Student: The target is a cyanophycinase from Sphingopyxis: MSARPGPLFVIGGHEDKEGGRKILGAIAAELGEGTLVVATIASAKRDGYFEAYCKGFAPLGVGRLVELYLDDRDQAGDPARARMIDQAGGIFFTGGDQSRLMTLIKDTPIDTAVRALHERGGLVAGTSAGASAQGETMLVGGGGEETPRIGDIKLAPGLGLIPDSIIDQHFAERGRIGRLVGAVAHCPRCLGIGIDEDTALRIEAGTARVIGSGGVTIVDASRAIHSNAAGATPAATVSLHGATLHALGEGDRFDLTARIPGAD

The starting binder is a nanobody, numbered sequentially rather than by an antibody scheme: QVQLQESGGGLVQAGGSLRLSCAASGSISSINGMGWYRQAPGKQREFVAISLRQTEVYAGSVKGRFTISRDNAKNTVYLQMNSLEPEDTAVYYCNVMNRNSDYWGQGTQVTVSA

Predicted complex (target, then binder):
Amino acid sequence: MSARPGPLFVIGGHEDKEGGRKILGAIAAELGEGTLVVATIASAKRDGYFEAYCKGFAPLGVGRLVELYLDDRDQAGDPARARMIDQAGGIFFTGGDQSRLMTLIKDTPIDTAVRALHERGGLVAGTSAGASAQGETMLVGGGGEETPRIGDIKLAPGLGLIPDSIIDQHFAERGRIGRLVGAVAHCPRCLGIGIDEDTALRIEAGTARVIGSGGVTIVDASRAIHSNAAGATPAATVSLHGATLHALGEGDRFDLTARIPGAD
Amino acid sequence: QVQLQESGGGLVQAGGSLRLSCAASGSISSINGMGWYRQAPGKQREFVAISLRQTEVYAGSVKGRFTISRDNAKNTVYLQMNSLEPEDTAVYYCNVMNRNSDYWGQGTQVTVSA
Repeated sequence: MSARPGPLFVIGGHEDKEGGRKILGAIAAELGEGTLVVATIASAKRDGYFEAYCKGFAPLGVGRLVELYLDDRDQAGDPARARMIDQAGGIFFTGGDQSRLMTLIKDTPIDTAVRALHERGGLVAGTSAGASAQGETMLVGGGGEETPRIGDIKLAPGLGLIPDSIIDQHFAERGRIGRLVGAVAHCPRCLGIGIDEDTALRIEAGTARVIGSGGVTIVDASRAIHSNAAGATPAATVSLHGATLHALGEGDRFDLTARIPGAD
Repeated sequence: QVQLQESGGGLVQAGGSLRLSCAASGSISSINGMGWYRQAPGKQREFVAISLRQTEVYAGSVKGRFTISRDNAKNTVYLQMNSLEPEDTAVYYCNVMNRNSDYWGQGTQVTVSA
């Protein structure tokens, strides 16, 4: 049987680690007996994130976890670190700074190993910064609650596991709709995906499903008739006409290629 | 409905060693993790070590000095504490995790004299 790309879990942040653990439980169920690599790379120092996820996953039957941390980009070239991923059933990217994460791993053997893991059916999960990193393009600047202005929107490449996407996180809780619209105005081809706290998209074979207590907001500008991002000064307010918005709740599905929602 | 029996605490001079044990009994049919926490006077309970089936994790303050191990046939977790320091003085609590449930022992006192 040919290998098929594995599931992606794209988590908006602050997922439940003590109560029902719905998102972690789904990850544990699909991981099975495999090793979970917990990549704490987005954090500037080791602040107990690995220990927290070991505690969070322990009741769910995940018995083999290893921490992957990098002090610098040279360490991302170490074959032993890539081998950790090669031998894993899944990888979980913790929160922190997605710019740090991508600066350390983009175009390194780690980046290659993550893609190979996904392509051979392994699980890739990420929360907050680790969610944003899974997209093709990351939103790395811009305030959430302010009027979106052209010059405030900053984009950078992500891991590219989800083609034609921009993923935002802590979405409702930090009022980030404006900056997501701004990001999509800068990349009308990209599907804007805002994920609330304690909420995830599970993506497999181009189909997404919502898990968790919050919602997912989709901004689709593929049929937009106007964006001012190319021609306006940095101080100009973002202008985007004709985008489609979807608000998705738990159990809803979304076809990422056809861009069609479905109810559970 | 899990009962925990801790033992092995006591008084020891700085630089010495102790070994703690915690045996679990009762409704134990899916223990996923066993570990140790500690609480010094006037401080909050803090993580020390946890043993999963194939992973051991240590707090930074004890790494290299403490070793956790398990005997799964006996549902018993051990904490070997070497190179003890006065700052290790605390009540040590056994923790057993089973399908979204935490069970805690009564605690055993460890006192490290200067």

Where do they meet?

Tutor: Along a helical stretch of the target from Phe50 to Leu60, the loop that follows through Gly63, and a strand carrying Arg64 and Leu65. The binder mainly uses CDR2, whose Arg53 also forms a salt bridge with target Glu33. All the structures and binding outcomes here are computational predictions, not experimental measurements.

Student: What does Asn32→Met do? In CDR1, Asn32 lies against target Ala58 and Pro59 and hydrogen-bonds to their backbone.

Tutor: The modelled interaction gets weaker, and the mutant has no reliable placement. Methionine's side chain cannot donate those hydrogen bonds, which probably explains the loss.

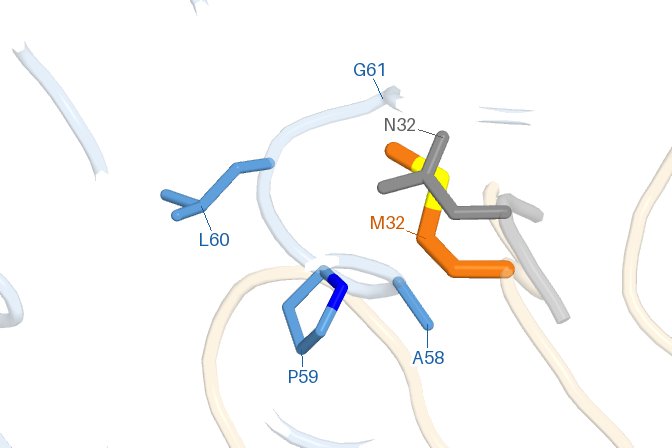
Asn32→Met beside target Ala58, Pro59, Leu60 and Gly61, with the old side chain gray, the new one orange and the target's residues blue. These views use one predicted model apiece and draw its polar contacts as dashes; the text goes by what most predictions agree on, which may be fewer bonds.

Student: How about Val57→Ile + Asn100→Arg? Val57 in CDR2 rests on target Phe50, Glu51 and Cys54, while Asn100 in CDR3 grazes Gly19, Arg21, Pro59 and Leu60.

Tutor: Together they weaken the modelled interaction, leaving the pose uncertain. Isoleucine may crowd the helix, or arginine may be repelled by target Arg21; the pair doesn't tell us which.

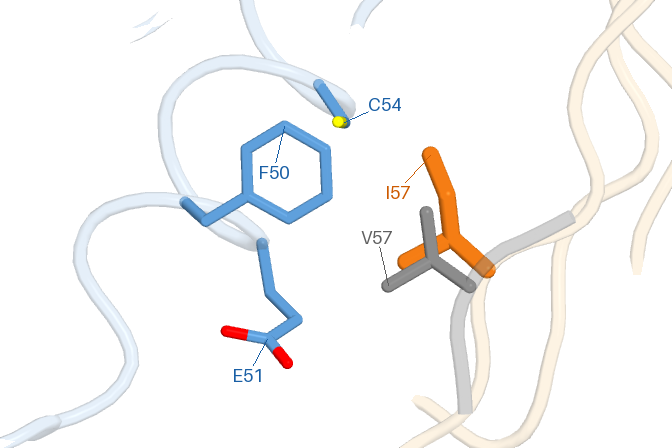
Val57→Ile with target Phe50, Glu51 and Cys54.

Student: And Val57→Gly alone, removing the side chain that touches those three helix residues?

Tutor: The modelled interaction gets much stronger, and this becomes the current lead. Gly57 only brushes target Glu51, but binder Ile50 now meets Cys54 and Lys55, and binder Leu52 reaches Cys54. Valine may have been holding its neighbors off the helix.

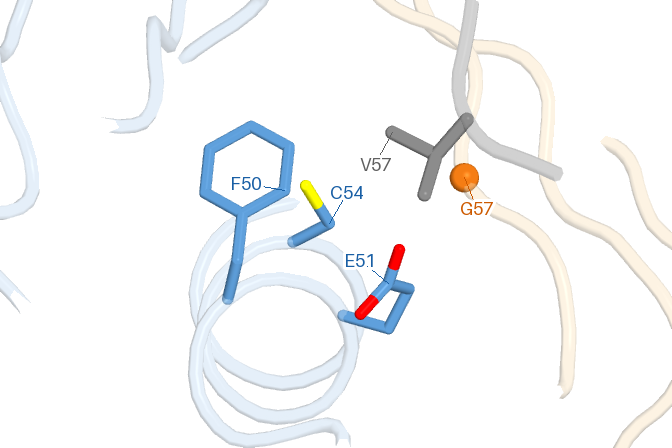
Val57→Gly with target Phe50, Glu51 and Cys54.

Student: In that lead, CDR2's Leu52 contacts target Cys54, Ala58 and Gly63. What happens with Leu52→Tyr?

Tutor: A much weaker modelled interaction, with no dependable pose. Leucine sits where the helix meets the following loop, and a long, rigid ring probably doesn't fit there.

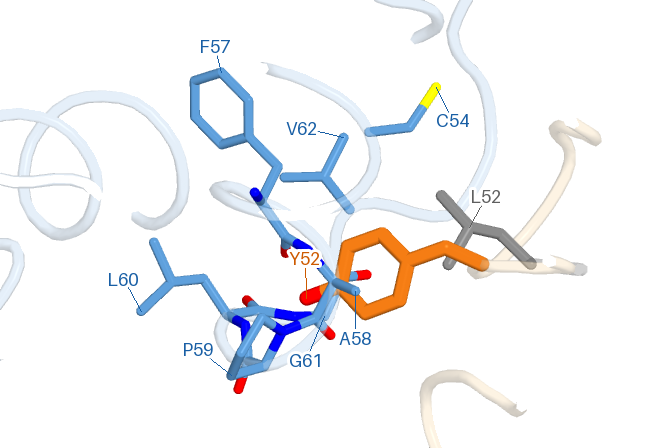
Leu52→Tyr overlaid on the earlier pose, with target Cys54, Ala58, Val62 and nearby residues.

Student: What about Leu52→Met + Gln54→Leu? Besides Leu52's contacts, Gln54 in CDR2 pairs its backbone with target Gly63, and both leans on and hydrogen-bonds to Arg64.

Tutor: This mutant's modelled interaction is weaker. Met52 keeps target Cys54 and Ala58 but trades Gly63 for Leu65. Leu54 keeps the backbone pairing and the Arg64 contact, without the hydrogen bond to Arg64. Binder Asn32 gains a bond to Pro59, while Ile50 loses Lys55. Either the altered packing or the missing hydrogen bond could be responsible.

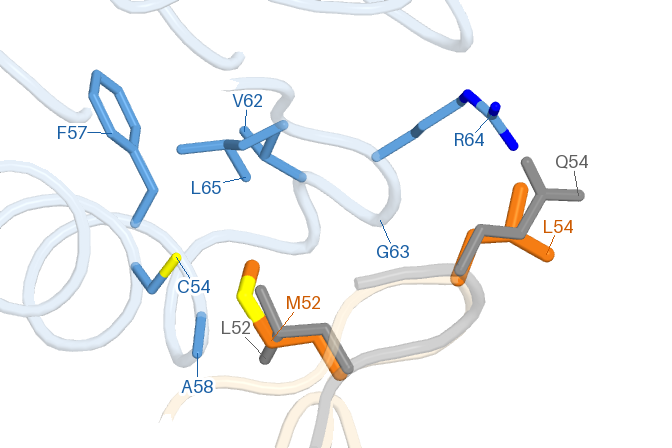
Leu52→Met + Gln54→Leu with target Cys54, Ala58, Gly63, Arg64 and Leu65.

Student: Binder Gly57 hardly reaches target Glu51. How does Gly57→Ser fare?

Tutor: The modelled interaction weakens. Serine touches target Phe50 and Glu51 and hydrogen-bonds to Glu51, but binder Thr55 loses its packing against Leu65. Even a small side chain here seems to disturb how CDR2 sits, outweighing the new bond.

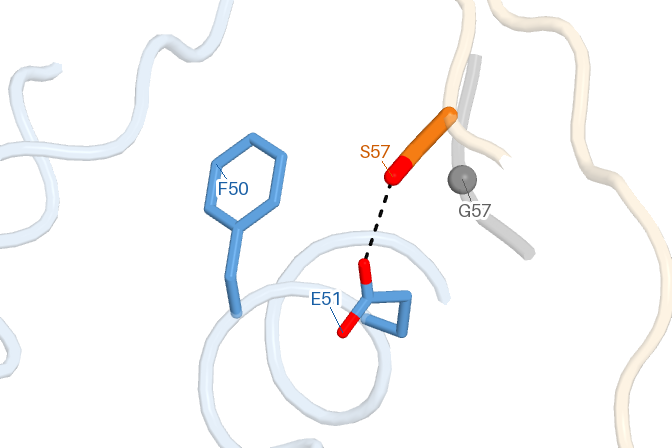
Gly57→Ser with target Phe50 and Glu51.

Student: And Gly33→Phe + Gly57→Tyr? Binder Gly33 in CDR1 just skims target Ala58, as Gly57 does Glu51.

Tutor: It comes out weaker in the model, and the binder shifts. Phe33 lies on target Lys55 and Ala58; Tyr57 touches Phe50, Glu51 and Glu67, hydrogen-bonding to the last. Binder Tyr37 and Ile50 pick up Glu51, but Asn32 loses Gly61, Ile50 loses Lys55 and Leu52 loses Gly63. The rings apparently make contacts at the expense of existing ones, though neither can be blamed individually.

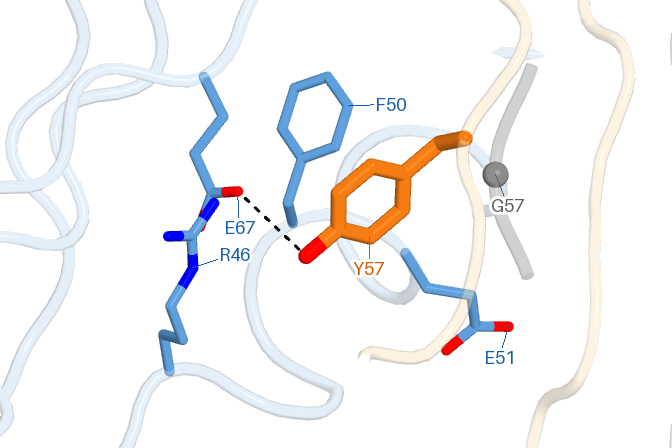
Gly57→Tyr with target Arg46, Phe50, Glu51 and Glu67.

Student: What of Gly57→Arg, putting a positive charge where glycine brushes target Glu51?

Tutor: The modelled interaction gets far weaker, and no convincing pose emerges. A salt bridge looks possible on paper, but there is probably too little room for arginine.

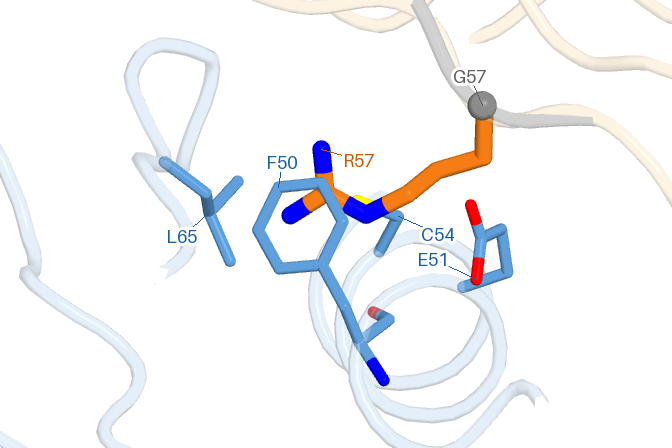
Gly57→Arg overlaid on the earlier pose, with target Phe50, Glu51, Cys54 and Leu65.

Student: Back at the binder glycine that skims target Ala58, what does Gly33→Asn do?

Tutor: It greatly weakens the modelled interaction. The binder adopts a different pose, in which Asn33 has no lasting contact with the target. A polar amide may be hard to bury against alanine's methyl group.

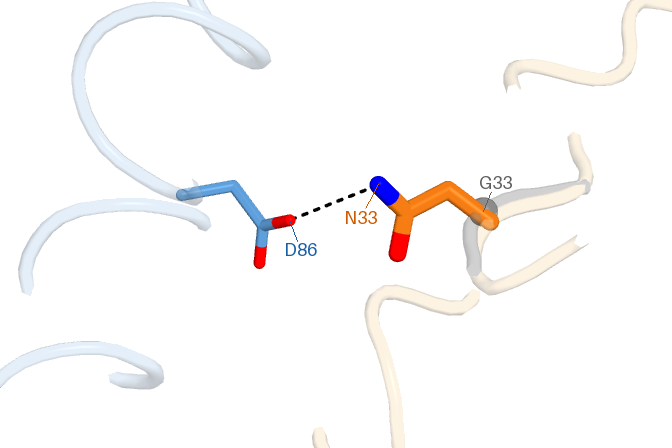
Gly33→Asn near target Asp86, with the old binder overlaid on the new pose.

Student: And Gly33→Ala, at that same spot facing Ala58?

Tutor: Here the modelled interaction gets stronger, so the current lead now carries Ala33 and Gly57. Ala33 nestles against target Ala58, and binder Asn32 gains contact with Pro59 and a hydrogen bond to its backbone. A methyl group seems enough to fill the gap without displacing the binder.

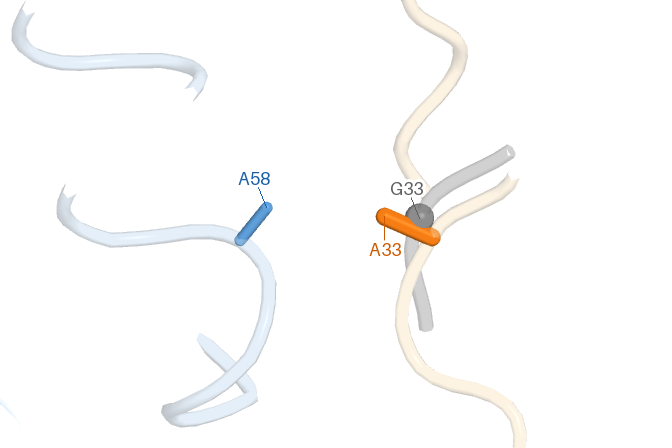
Gly33→Ala with target Ala58.

Student: In this lead, CDR2's Thr55 touches target Phe50 and hydrogen-bonds to the backbone of Leu65. How about Thr55→Ile?

Tutor: The modelled interaction becomes much weaker, with no trustworthy placement. Isoleucine is branched like threonine but bulkier and without a hydroxyl, so it likely loses the tie to the target's strand.

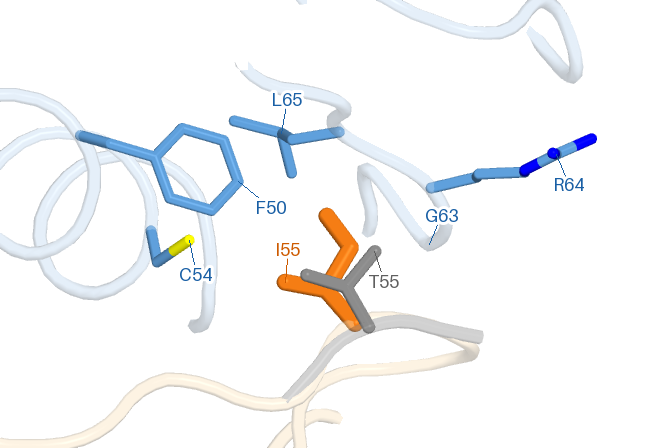
Thr55→Ile overlaid on the earlier pose, with target Phe50, Cys54, Gly63, Arg64 and Leu65.

Student: What about Leu52→Val? The binder's leucine currently rests on target Ala58.

Tutor: Again the modelled interaction is far weaker and the pose unresolved. Valine is shorter and branches closer to the backbone, so it may not reach. Taken with tyrosine, this suggests that shape matters here as well as hydrophobicity.

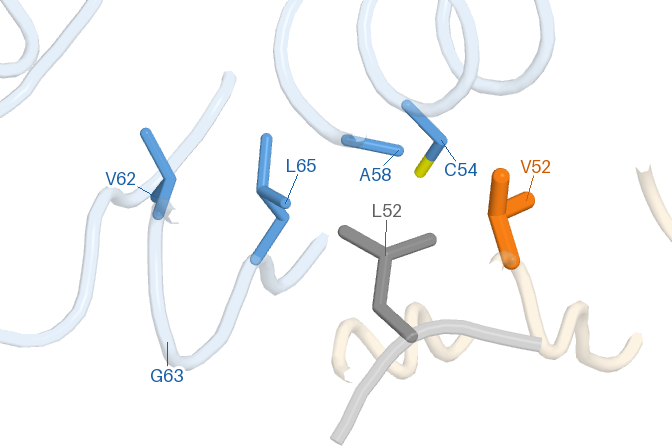
Leu52→Val with target Cys54, Ala58, Val62, Gly63 and Leu65.

Student: And Gln54→Tyr + Asn98→Thr? Gln54 now pairs with the backbone of target Gly63 and leans on Arg64, while Asn98 in CDR3 grazes Pro59.

Tutor: The pair strengthens the modelled interaction, and both changes join the current lead. Tyr54 keeps the backbone bond and lies against Gly63 as well as Arg64; Thr98 still only grazes Pro59. Binder Arg99 gains a hydrogen bond to the backbone of target Leu60, although Arg53 loses its bond to Gly61 and Met97 leaves Ala58. An aromatic ring suits an arginine neighbor, but threonine might help by repositioning CDR3, so the credit can't be assigned.

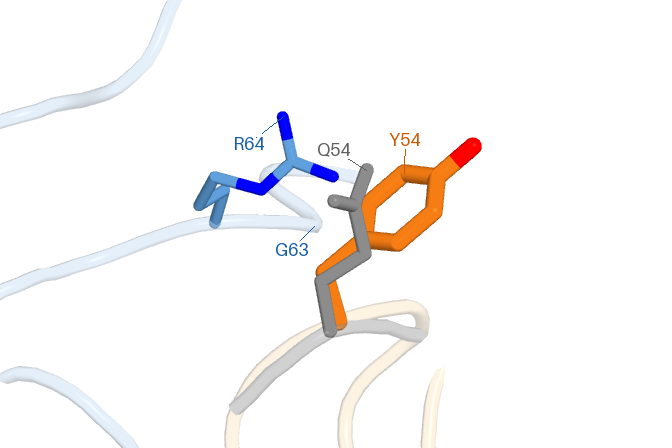
Gln54→Tyr with target Gly63 and Arg64.

Student: What happens with Ala33→Arg + Ile50→Gly? Ala33 sits on target Ala58, and CDR2's Ile50 on Cys54 and Lys55.

Tutor: A far weaker modelled interaction results, without a credible pose. Arginine probably overfills a small space, while glycine strips away packing against the helix. Either could be enough.

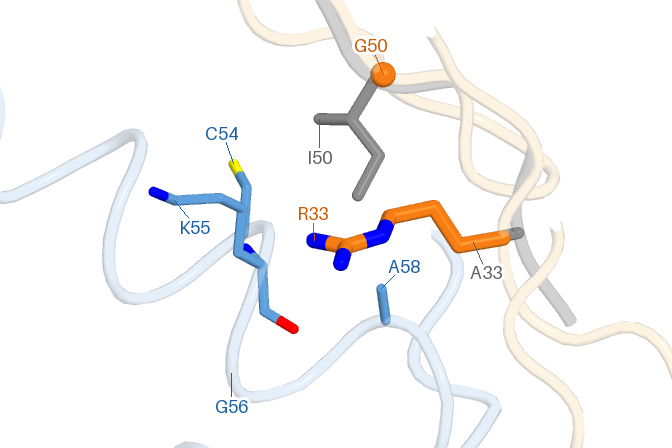
Ala33→Arg + Ile50→Gly overlaid on the earlier pose, with target Cys54, Lys55, Gly56 and Ala58.

Student: So which design is best overall?

Tutor: The one carrying Gly33→Ala + Gln54→Tyr + Val57→Gly + Asn98→Thr. Its interface is confidently predicted, and its modelled interaction is much stronger than the starting binder's.

Its sequence is: QVQLQESGGGLVQAGGSLRLSCAASGSISSINAMGWYRQAPGKQREFVAISLRYTEGYAGSVKGRFTISRDNAKNTVYLQMNSLEPEDTAVYYCNVMTRNSDYWGQGTQVTVSA

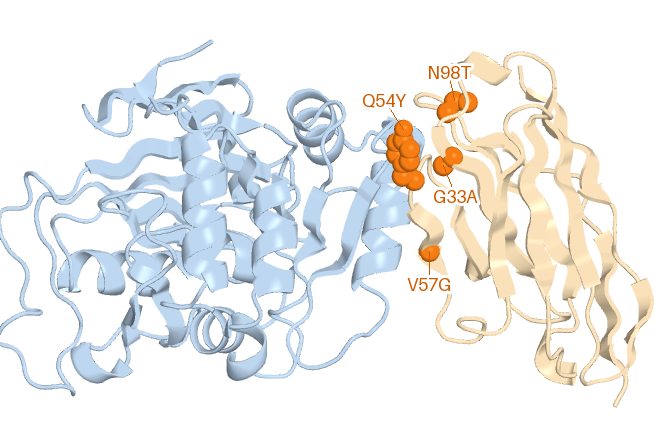
The whole final complex, with the target pale blue, the binder pale orange and side chains that differ from the start as orange spheres.

Student: What does this target want from a binder?

Tutor: The predictions favor a close fit along its helix, with hydrogen bonds to the exposed backbone beyond. On the binder, that means glycine at 57, alanine at 33 facing target Ala58, and aliphatic packing from Ile50 and Leu52. Asn32 and Thr55 supply compact polar groups for the backbone of target Pro59 and Leu65. Tyr54 pairs with Gly63 and covers Arg64, though its benefit appears only together with Thr98.

Around that core, binder Arg99 bonds to the backbone of target Pro59 and Leu60, Phe47 touches Glu51 and Lys55, and binder Arg53 and Lys63 form salt bridges with Glu33 and Glu51 respectively. None of those four is varied, so their importance is untested.

The predictions argue against a side chain at binder position 57, anything larger than alanine at 33, reshaping Leu52, or swapping the hydrogen-bonding groups at 32 and 55 for hydrophobic ones. They favor a new contact only when the surrounding fit survives.